# Reading an antibody interface, one mutation at a time

The target is a DUF4174 domain-containing protein from unclassified Paraglaciecola, and the binder is an antibody Fv with a heavy chain (HC) and a light chain (LC). The binder covers a surface built from helices and a loop. One helix offers Lys50, Trp51, Tyr54 and Tyr57, a mix of aromatic rings and one positive charge. The neighboring loop adds Asp124 and Phe125. Beyond it lie Glu128, Ala132, Asp133, Leu136 and Lys141, where small greasy patches alternate with charges.

The HC sits over the aromatic helix, the loop and Glu128, while the LC covers the stretch from Ala132 to Lys141. Structures and binding outcomes alike are computed, by scoring interfaces that a model generated; nothing here has been measured. Residues are numbered sequentially along each chain, not by an antibody scheme.

Target sequence: MNKRGYVSWLMFLTGALSIGNTSAEDKLADFQWQHRVLITQLPSKDALAKWRAYFTYQQPDLAARKLVAFVQIDKTVYRLTPEQAQFTSVHLRQDILALLDRHPDTVLLIGLDGGIKEVYPLRDFSLEQVFADVDLMPMRKAEIGR

Starting design: VH: EVQLQQSGPELVKPGASVKMSCKASGYDFFYRSMHWVKQKPGQGLEWIGYIMPFFGSIKYNEKFKGKATLTSDKSSSTAYMELSSLTSEDSAVYYCARGYDLDYWGQGTLVTVSA VL: DIVMTQSPATLSVTPGDRVSLSCRASQSVGEYVHWYRQKSHESPRLLIKYASKLHSGIPSRFSGSGSGSDFTLSINSVEPEDVGVYYCQNTKGDPLTFGSGTKLEIK

Predicted structure:
């Protein structure tokens, strides 16, 4: 039974999951029901500082929406802001890893329930669009009383 | 206070090019997209495209590819649009507008193409 | 391209009237619709974003509703300064597209 999965996100208010096997391997599971997650792949560390600067500038808006962001470079996953201990890609959920491997030119938005909500083209990526999409989610509307 | 100040009106001949400017103030120009919109006299609004200065990414409405060229300059906080191979169909007011929600608009640049 | 169809083309009203302006998308755009007002000889001004969110500084007499393909801008009690052309805009599709506008006039 997949506890993070369920049929309707309008009715999905529980974080109860199959306890025995997922949280120790999936480093992003710790964010479920507390944060929304952005994750993408970058070709090298040369772009990491630039992406951190962009996300640092937008940090108040990211924080207001409970957004945390990661980038995969080779087999290593880095948190953009704040900087934290990195982890290896083997600790990504298989559907996320498969999408990043097949489509390295995309950014994934993962909702509070752990579901993949949006897939953005990297070439057109903008936090403006992410904030708009998040603000239209039912759980976000409930957070701001709308 | 966010302001978008556009360059003055242009009277140009068919076949020429024109480059207009949109100077931003009151926010960090580098981290927000800038859009361009055309309005022929007495008519509606038509989206041309945008530039996102931070990534250097540019998107055009297919109708304006080859007609419009979008650029920006970080040091002056200025976005530019160049229109090439002008015809009478290019006579319009051209607006710059900030962000995907177009929350702030410039005052417009009138372009008149006349033989 | 997503076509945004506005009706009526012109709406003549008396100050104090409640009015509704219609906007219909040729295909579903979810809630990705903005509304603008353009007064004579002025730039457009954002009123409503994402179908129903009142933009900062816009009077509370303005409201928006709708989802999918049918959208409404409402003015609770029209004031003389509300004269102008109102545009809806698709912000989901590529390209971004505007409706043809509804002209609101007094009497």
């Amino acid at each position: 039974m997949n506890k993070r999965g369920y049929v309707s996100w309008l009715m999905f208010l529980t974080g109860a999951l199959s306890i025995g096997n997922t949280s120790a391997e999936d480093k992003l599971a710790d964010f479920q029901w507390q944060h929304r997650v952005l994750i993408t792949q970058l070709p090298s560390k040369d772009a990491l500082a630039k992406w951190r600067a962009y996300f640092t500038y937008q940090q108040p808006d990211l924080a207001a929406r409970k957004l945390v962001a990661f980038v995969q470079i080779d087999k290593t996953v880095y948190r953009l802001t704040p900087e934290q201990a990195q982890f290896t890609s083997v600790h990504l959920r298989q559907d996320i890893l498969a999408l990043l491997d097949r489509h390295p030119d995309t950014v994934l938005l993962i909702g509070l329930d752990g579901g993949i909500k949006e897939v953005y083209p990297l070439r057109d990526f903008s936090l403006e669009q992410v904030f708009a999409d998040v603000d239209l989610m039912p759980m976000r509307k409930a957070e701001i009383g709308r | 206070e966010v302001q978008l100040q556009q360059s003055g009106p242009e009277l140009v001949k068919p076949g020429a090019s024109v480059k207009m400017s949109c100077k931003a103030s009151g926010y960090d120009f580098f981290y927000r997209s800038m859009h361009w919109v055309k309005q022929k006299p007495g008519q509606g609004l038509e989206w041309i495209g945008y530039i996102m200065p931070f990534f250097g990414s540019i998107k055009y409405n297919e109708k304006f590819k080859g007609k419009a060229t979008l650029t920006s300059d970080k040091s002056s906080s200025t976005a530019y649009m160049e229109l090439s191979s002008l015809t009478s169909e290019d006579s319009a007011v051209y607006y710059c507008a900030r962000g995907y929600d177009l929350d702030y608009w410039g005052q417009g640049t009138l372009v008149t193409v006349s033989a | 391209d997503i076509v945004m169809t506005q009706s009526p083309a012109t709406l003549s009203v008396t100050p104090g009237d409640r009015v509704s302006l219609s906007c219909r998308a040729s295909q579903s755009v979810g809630e990705y619709v903005h509304w603008y007002r353009q007064k004579s000889h002025e730039s457009p001004r954002l009123l409503i974003k994402y179908a129903s969110k009142l933009h900062s500084g816009i009077p509370s007499r303005f409201s928006g509703s709708g989802s999918g393909s049918d959208f409404t801008l409402s003015i609770n009690s029209v004031e003389p300064e509300d004269v102008g052309v109102y545009y809806c805009q698709n912000t989901k599709g590529d390209p971004l597209t505007f409706g043809s506008g509804t002209k609101l006039e007094i009497k």

## Round 1: HC F55G

The mutation HC F55G scores far below the starting design, so the working design is unchanged. HC Phe55 lies in CDR-H2, where its ring packs against the target's Trp51, Tyr54 and Phe125. Glycine has no side chain to offer these three aromatic residues, and the model no longer places the residue with confidence. The likely reason for the fall is the loss of that greasy, aromatic surface.

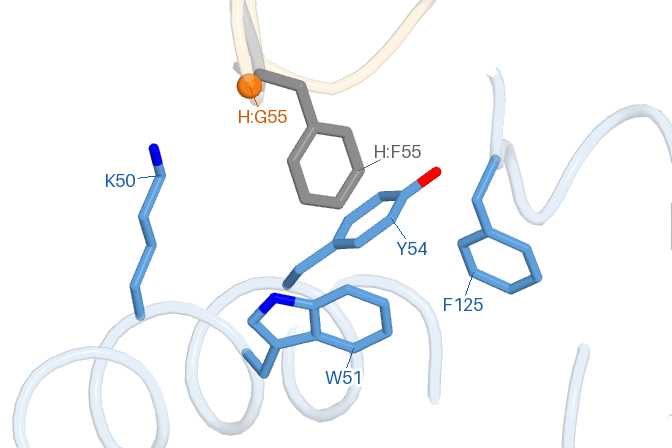
HC F55G, with the old side chain in gray, the new residue in orange and the target's Lys50, Trp51, Tyr54 and Phe125 in blue. Throughout, dashed lines are the polar contacts of just the one model drawn; the description keeps to bonds found in a majority of the models.

## Round 2: LC Y32L

With LC Y32L, the design is far less likely to bind, by the model, and the mutation is dropped. LC Tyr32, in CDR-L1, does two jobs: it hydrogen-bonds to the target's Asp133 and packs on Leu136. Leucine is greasy enough for Leu136 but cannot hydrogen-bond through its side chain, which probably leaves Asp133 without its partner. The new contacts themselves can't be read reliably.

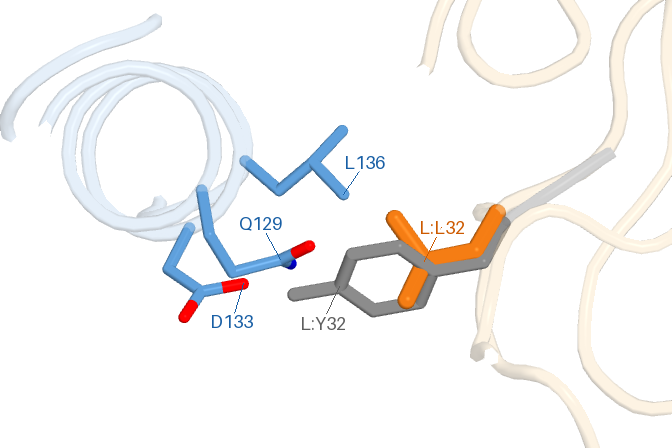
LC Y32L laid onto the earlier design's pose, beside the target's Gln129, Asp133 and Leu136.

## Round 3: HC Y31W and HC K59E

The pair HC Y31W and HC K59E ranks far lower than the working design, which stays in place. HC Tyr31, in CDR-H1, packs on the target's Tyr54 and Tyr57. HC Lys59, in CDR-H2, forms a salt bridge with Asp124. Glutamate puts a negative charge where a positive one faced Asp124, so repulsion is a plausible cause. Tryptophan is also larger than tyrosine, however, and the two mutations were not separated. Neither new residue has a trustworthy placement.

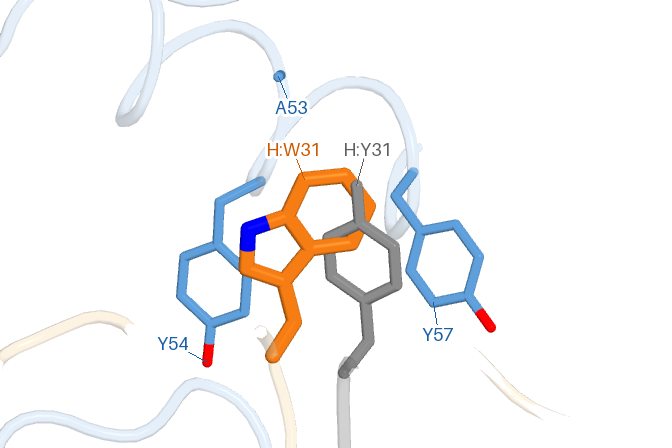
HC Y31W, with the target's Ala53, Tyr54 and Tyr57.

## Round 4: HC F55H and LC Y32F

Together, HC F55H and LC Y32F make the modelled interaction far weaker, and neither is kept. Histidine is a smaller, more polar ring than the phenylalanine that packs among Trp51, Tyr54 and Phe125 of the target. On the LC, phenylalanine keeps the ring of Tyr32 but loses the hydroxyl, and with it the means to hydrogen-bond to Asp133. Either change could hurt, and this round cannot divide the blame. The model is unsure of both new side chains.

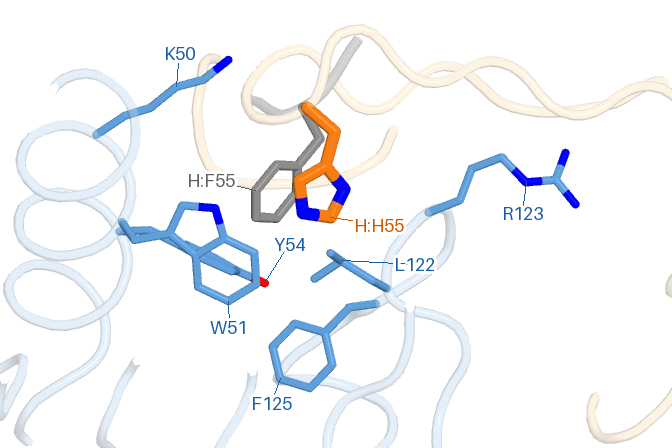
HC F55H, near the target's Lys50, Trp51, Tyr54, Leu122, Arg123 and Phe125.

## Round 5: HC Y100W

HC Y100W scores below the working design, a plain drop though not among the largest, and is not carried forward. HC Tyr100 sits in CDR-H3 and makes only slight contact with the target's Glu128 and Gln129. Tryptophan is bulkier, and one inference is that the extra size fits poorly here. The model settles on no dependable position for it, so the contacts cannot confirm this.

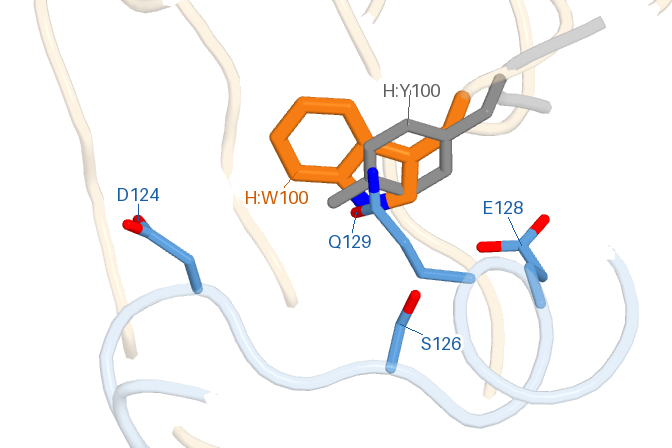
HC Y100W, with the target's Asp124, Ser126, Glu128 and Gln129.

## Round 6: LC E31L

LC E31L is far less likely to bind, as predicted, and the working design stands. LC Glu31, in CDR-L1, packs on the target's Leu136 and forms a salt bridge with Lys141. Leucine could still suit Leu136, but it has no charge to pair with Lys141. Losing that pairing is the simplest explanation, although the replacement's own contacts are uncertain.

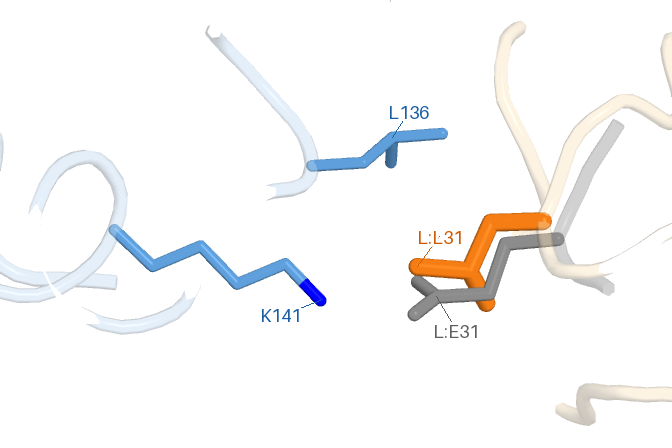
LC E31L laid onto the earlier design's pose, with the target's Leu136 and Lys141.

## Round 7: LC Y50F

For LC Y50F, the modelled interaction gets much weaker, and the mutation is set aside. LC Tyr50, in CDR-L2, packs on the target's Ala132 and Leu136. Phenylalanine differs only by lacking the hydroxyl, and should be able to pack on the same greasy pair. The listed contacts therefore do not explain so large a fall, and the new side chain is not confidently placed.

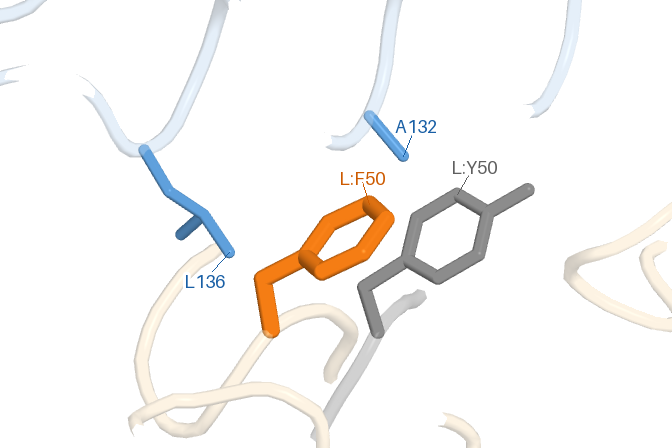
LC Y50F, against the target's Ala132 and Leu136.

## Round 8: HC Y100F and LC K53V

HC Y100F and LC K53V together score above the working design, and both are carried forward. In CDR-H3, HC Phe100 now packs on the target's Glu128 and Gln129, which tyrosine only grazed. In CDR-L2, LC Lys53 made slight contact with Asp135, and LC Val53 makes equally slight contact with Arg146. Elsewhere, the side chain of HC Ser57 gains a hydrogen bond to the backbone of Arg123. The firmer packing at HC 100 may contribute, but the two mutations were never tested apart.

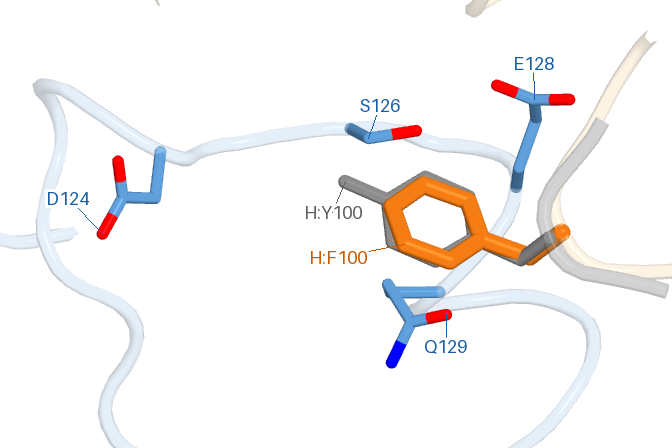
HC Y100F, with the target's Asp124, Ser126, Glu128 and Gln129.

## Round 9: HC D28I and HC F30W

The pair HC D28I and HC F30W ranks level with the new working design, so it is not adopted. Both positions are in CDR-H1. HC Asp28 packs on the target's Tyr57, and so does its isoleucine replacement. HC Phe30 only brushed Lys50, and tryptophan finds no steady contact at all. With so little altered at the interface, a flat result is unsurprising.

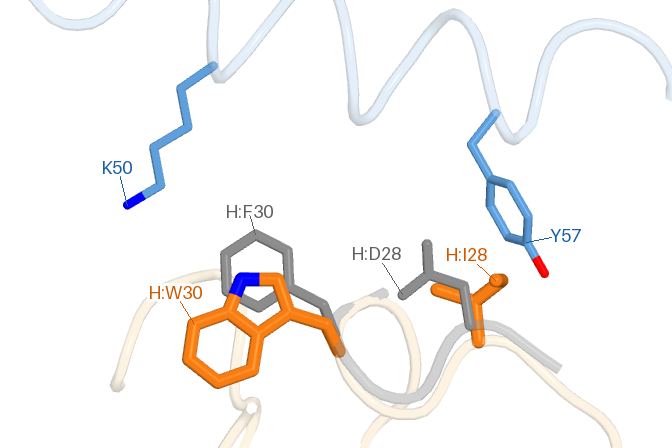
HC D28I and HC F30W, with the target's Lys50 and Tyr57.

## Round 10: HC S57R and LC Y32L

HC S57R with LC Y32L falls far below the working design, which remains as it was. HC Ser57, in CDR-H2, hydrogen-bonds to the backbone of the target's Arg123; arginine there is larger and adds a positive charge close to another one. LC Y32L again removes the hydroxyl that reaches Asp133, and it was already predicted to be very damaging alone. It may account for the whole loss, so HC S57R cannot be judged.

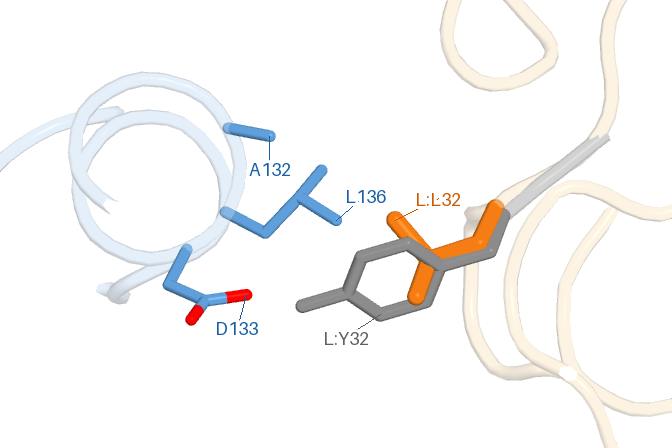
LC Y32L laid onto the earlier design's pose, with the target's Ala132, Asp133 and Leu136.

## Round 11: HC F54R

By the model, HC F54R is far less likely to bind, and it goes no further. HC Phe54, in CDR-H2, packs on the target's Lys50, Trp51 and Tyr54, while its backbone hydrogen-bonds to Lys50. Arginine brings a positive charge to a spot beside the positive Lys50, and repulsion is a reasonable suspicion. Its actual placement is too uncertain to show this.

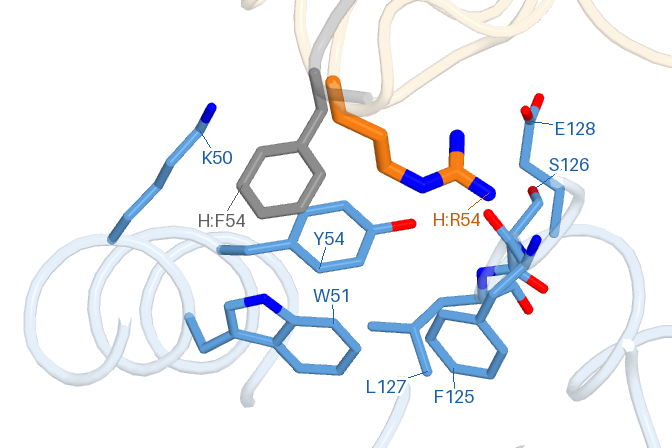
HC F54R laid onto the earlier design's pose, with the target's Lys50, Trp51, Tyr54, Phe125, Ser126, Leu127 and Glu128.

## Round 12: HC F54I

HC F54I ranks far higher than the working design and becomes part of it. HC Ile54 keeps the backbone hydrogen bond to the target's Lys50 and still packs on Lys50 and Tyr54, giving up only Trp51. Around it, HC Phe55 gains packing on Lys50 but loses Phe125, HC Met52 and HC Phe100 both gain Ser126, and HC Ser57 loses its hydrogen bond to Arg123. Perhaps a smaller greasy side chain lets its neighbors settle better, but the mixed gains and losses do not prove it.

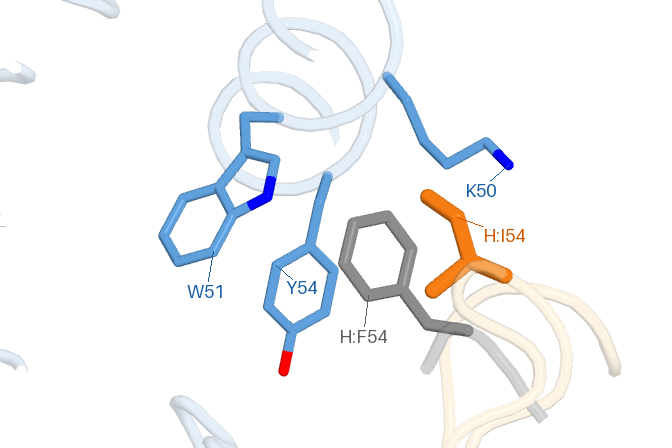
HC F54I, with the target's Lys50, Trp51 and Tyr54.

## Round 13: HC R32Y and HC I54V

Adding HC R32Y and HC I54V leaves the predicted binding about where it was, and the working design is kept. HC Arg32, in CDR-H1, loses its salt bridge with the target's Glu128, but as tyrosine it packs on Tyr57 instead. HC Val54 still packs on Tyr54, without the contacts to Lys50. HC Phe100 also loses Ser126. The new aromatic contact may offset some of these losses, though the pair hides each mutation's share.

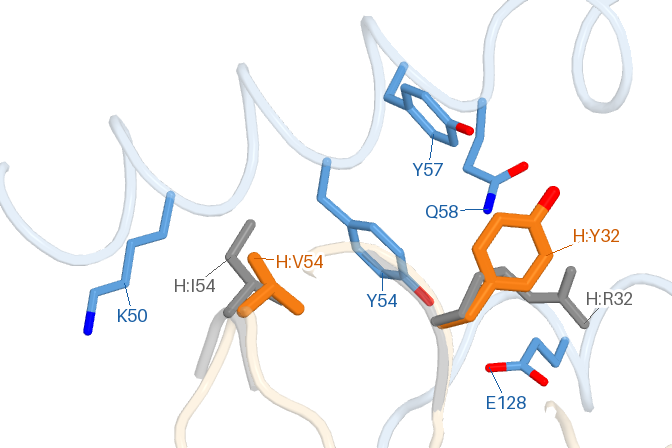
HC R32Y and HC I54V, with the target's Lys50, Tyr54, Tyr57, Gln58 and Glu128.

## Round 14: HC G99S

HC G99S is a near tie with the working design and is not taken up. In CDR-H3, both glycine and serine at this position make only slight contact with the target's Glu128. Nearby, the salt bridge from HC Arg32 to Glu128 and the packing of HC Phe100 on Ser126 both disappear from the model. That the score barely moves suggests neither contact is decisive by itself.

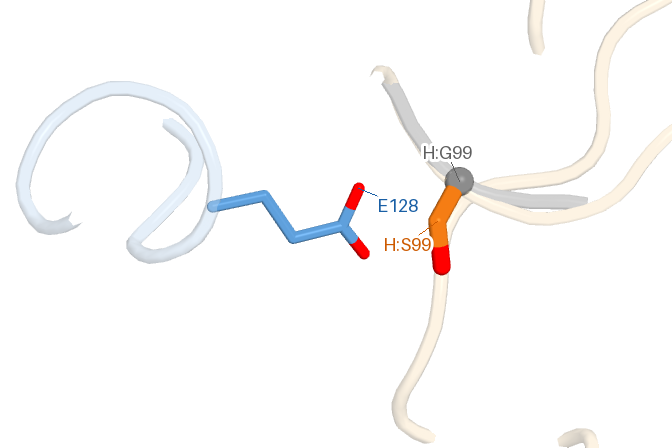
HC G99S, beside the target's Glu128.

## Round 15: HC Y31F and LC S52D

HC Y31F and LC S52D together bring no real change in predicted binding, so neither is carried forward. HC Phe31 packs on the target's Ala53, Tyr54 and Tyr57 just as tyrosine did, as expected when the ring stays. In CDR-L2, LC Ser52 had no steady contact, whereas LC Asp52 forms a salt bridge with Arg146, and the backbone of LC Tyr50 gains a hydrogen bond to the same residue. These extra contacts earn no visible advantage, and the contacts do not say why.

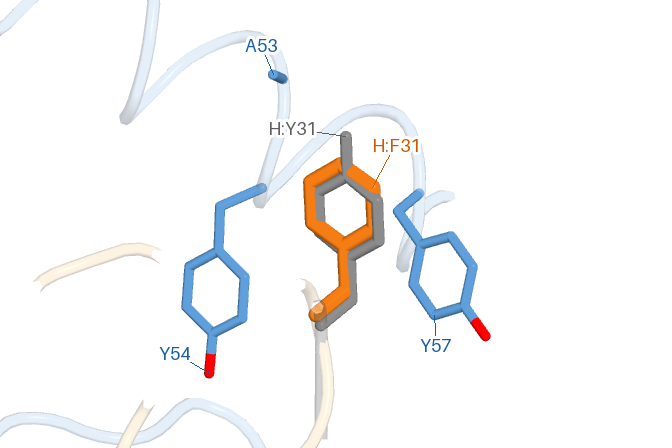
HC Y31F, with the target's Ala53, Tyr54 and Tyr57.

## Round 16: HC Y31F and HC M52L

The combination of HC Y31F and HC M52L also scores on a par with the working design, which is left alone. HC Phe31 again keeps all of tyrosine's packing. HC Met52, in CDR-H2, packs on the target's Tyr54 and Ser126, while HC Leu52 keeps only Ser126. One greasy side chain has replaced another of similar size, which fits the small effect.

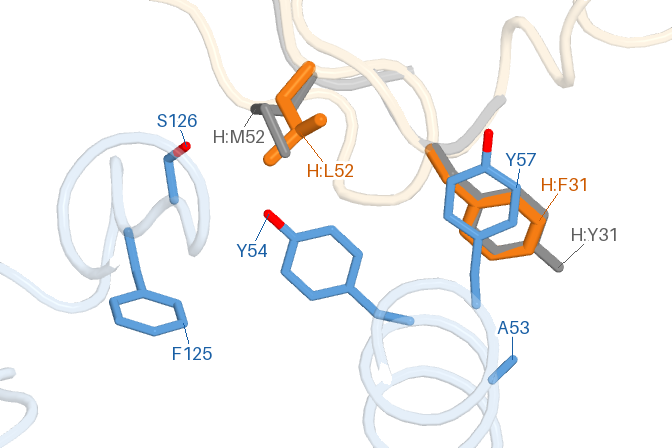
HC Y31F and HC M52L, with the target's Ala53, Tyr54, Tyr57, Phe125 and Ser126.

## The best design

The best design carries HC Y100F, LC K53V and HC F54I, and is predicted to bind far better than the starting design.

Final design: VH: EVQLQQSGPELVKPGASVKMSCKASGYDFFYRSMHWVKQKPGQGLEWIGYIMPIFGSIKYNEKFKGKATLTSDKSSSTAYMELSSLTSEDSAVYYCARGFDLDYWGQGTLVTVSA VL: DIVMTQSPATLSVTPGDRVSLSCRASQSVGEYVHWYRQKSHESPRLLIKYASVLHSGIPSRFSGSGSGSDFTLSINSVEPEDVGVYYCQNTKGDPLTFGSGTKLEIK

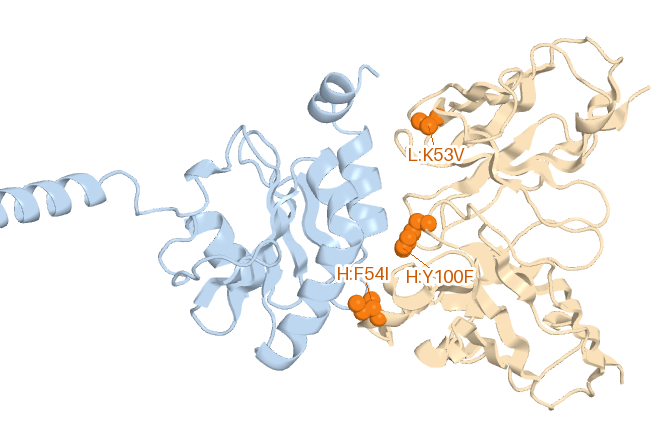
The whole final complex, with the target in pale blue, the binder in pale orange and the side chains that differ from the start as orange spheres.

## What this target wants from a binder

On the HC, the predictions favor greasy side chains over the target's Lys50, Trp51 and Tyr54. Position 55 wants a full phenylalanine: glycine fails alone, and histidine fails in a pair. Position 54 prefers isoleucine to phenylalanine, seems to tolerate valine, and should not be arginine. At position 31, an aromatic ring serves with or without its hydroxyl, while tryptophan remains in doubt because it was tried only alongside HC K59E. At position 100, phenylalanine looks better than tyrosine, though LC K53V came with it, and tryptophan looks worse.

Charge needs matching. HC Lys59 suits Asp124, and a negative residue there is a risk. LC Glu31 suits Lys141, and leucine is a poor substitute. The salt bridge from HC Arg32 to Glu128 appears less essential.

On the LC, the predictions favor tyrosine at both 32 and 50. Position 32 seems to need a hydroxyl for Asp133 as well as a ring for Leu136; position 50 also prefers tyrosine to phenylalanine, for reasons the contacts leave open.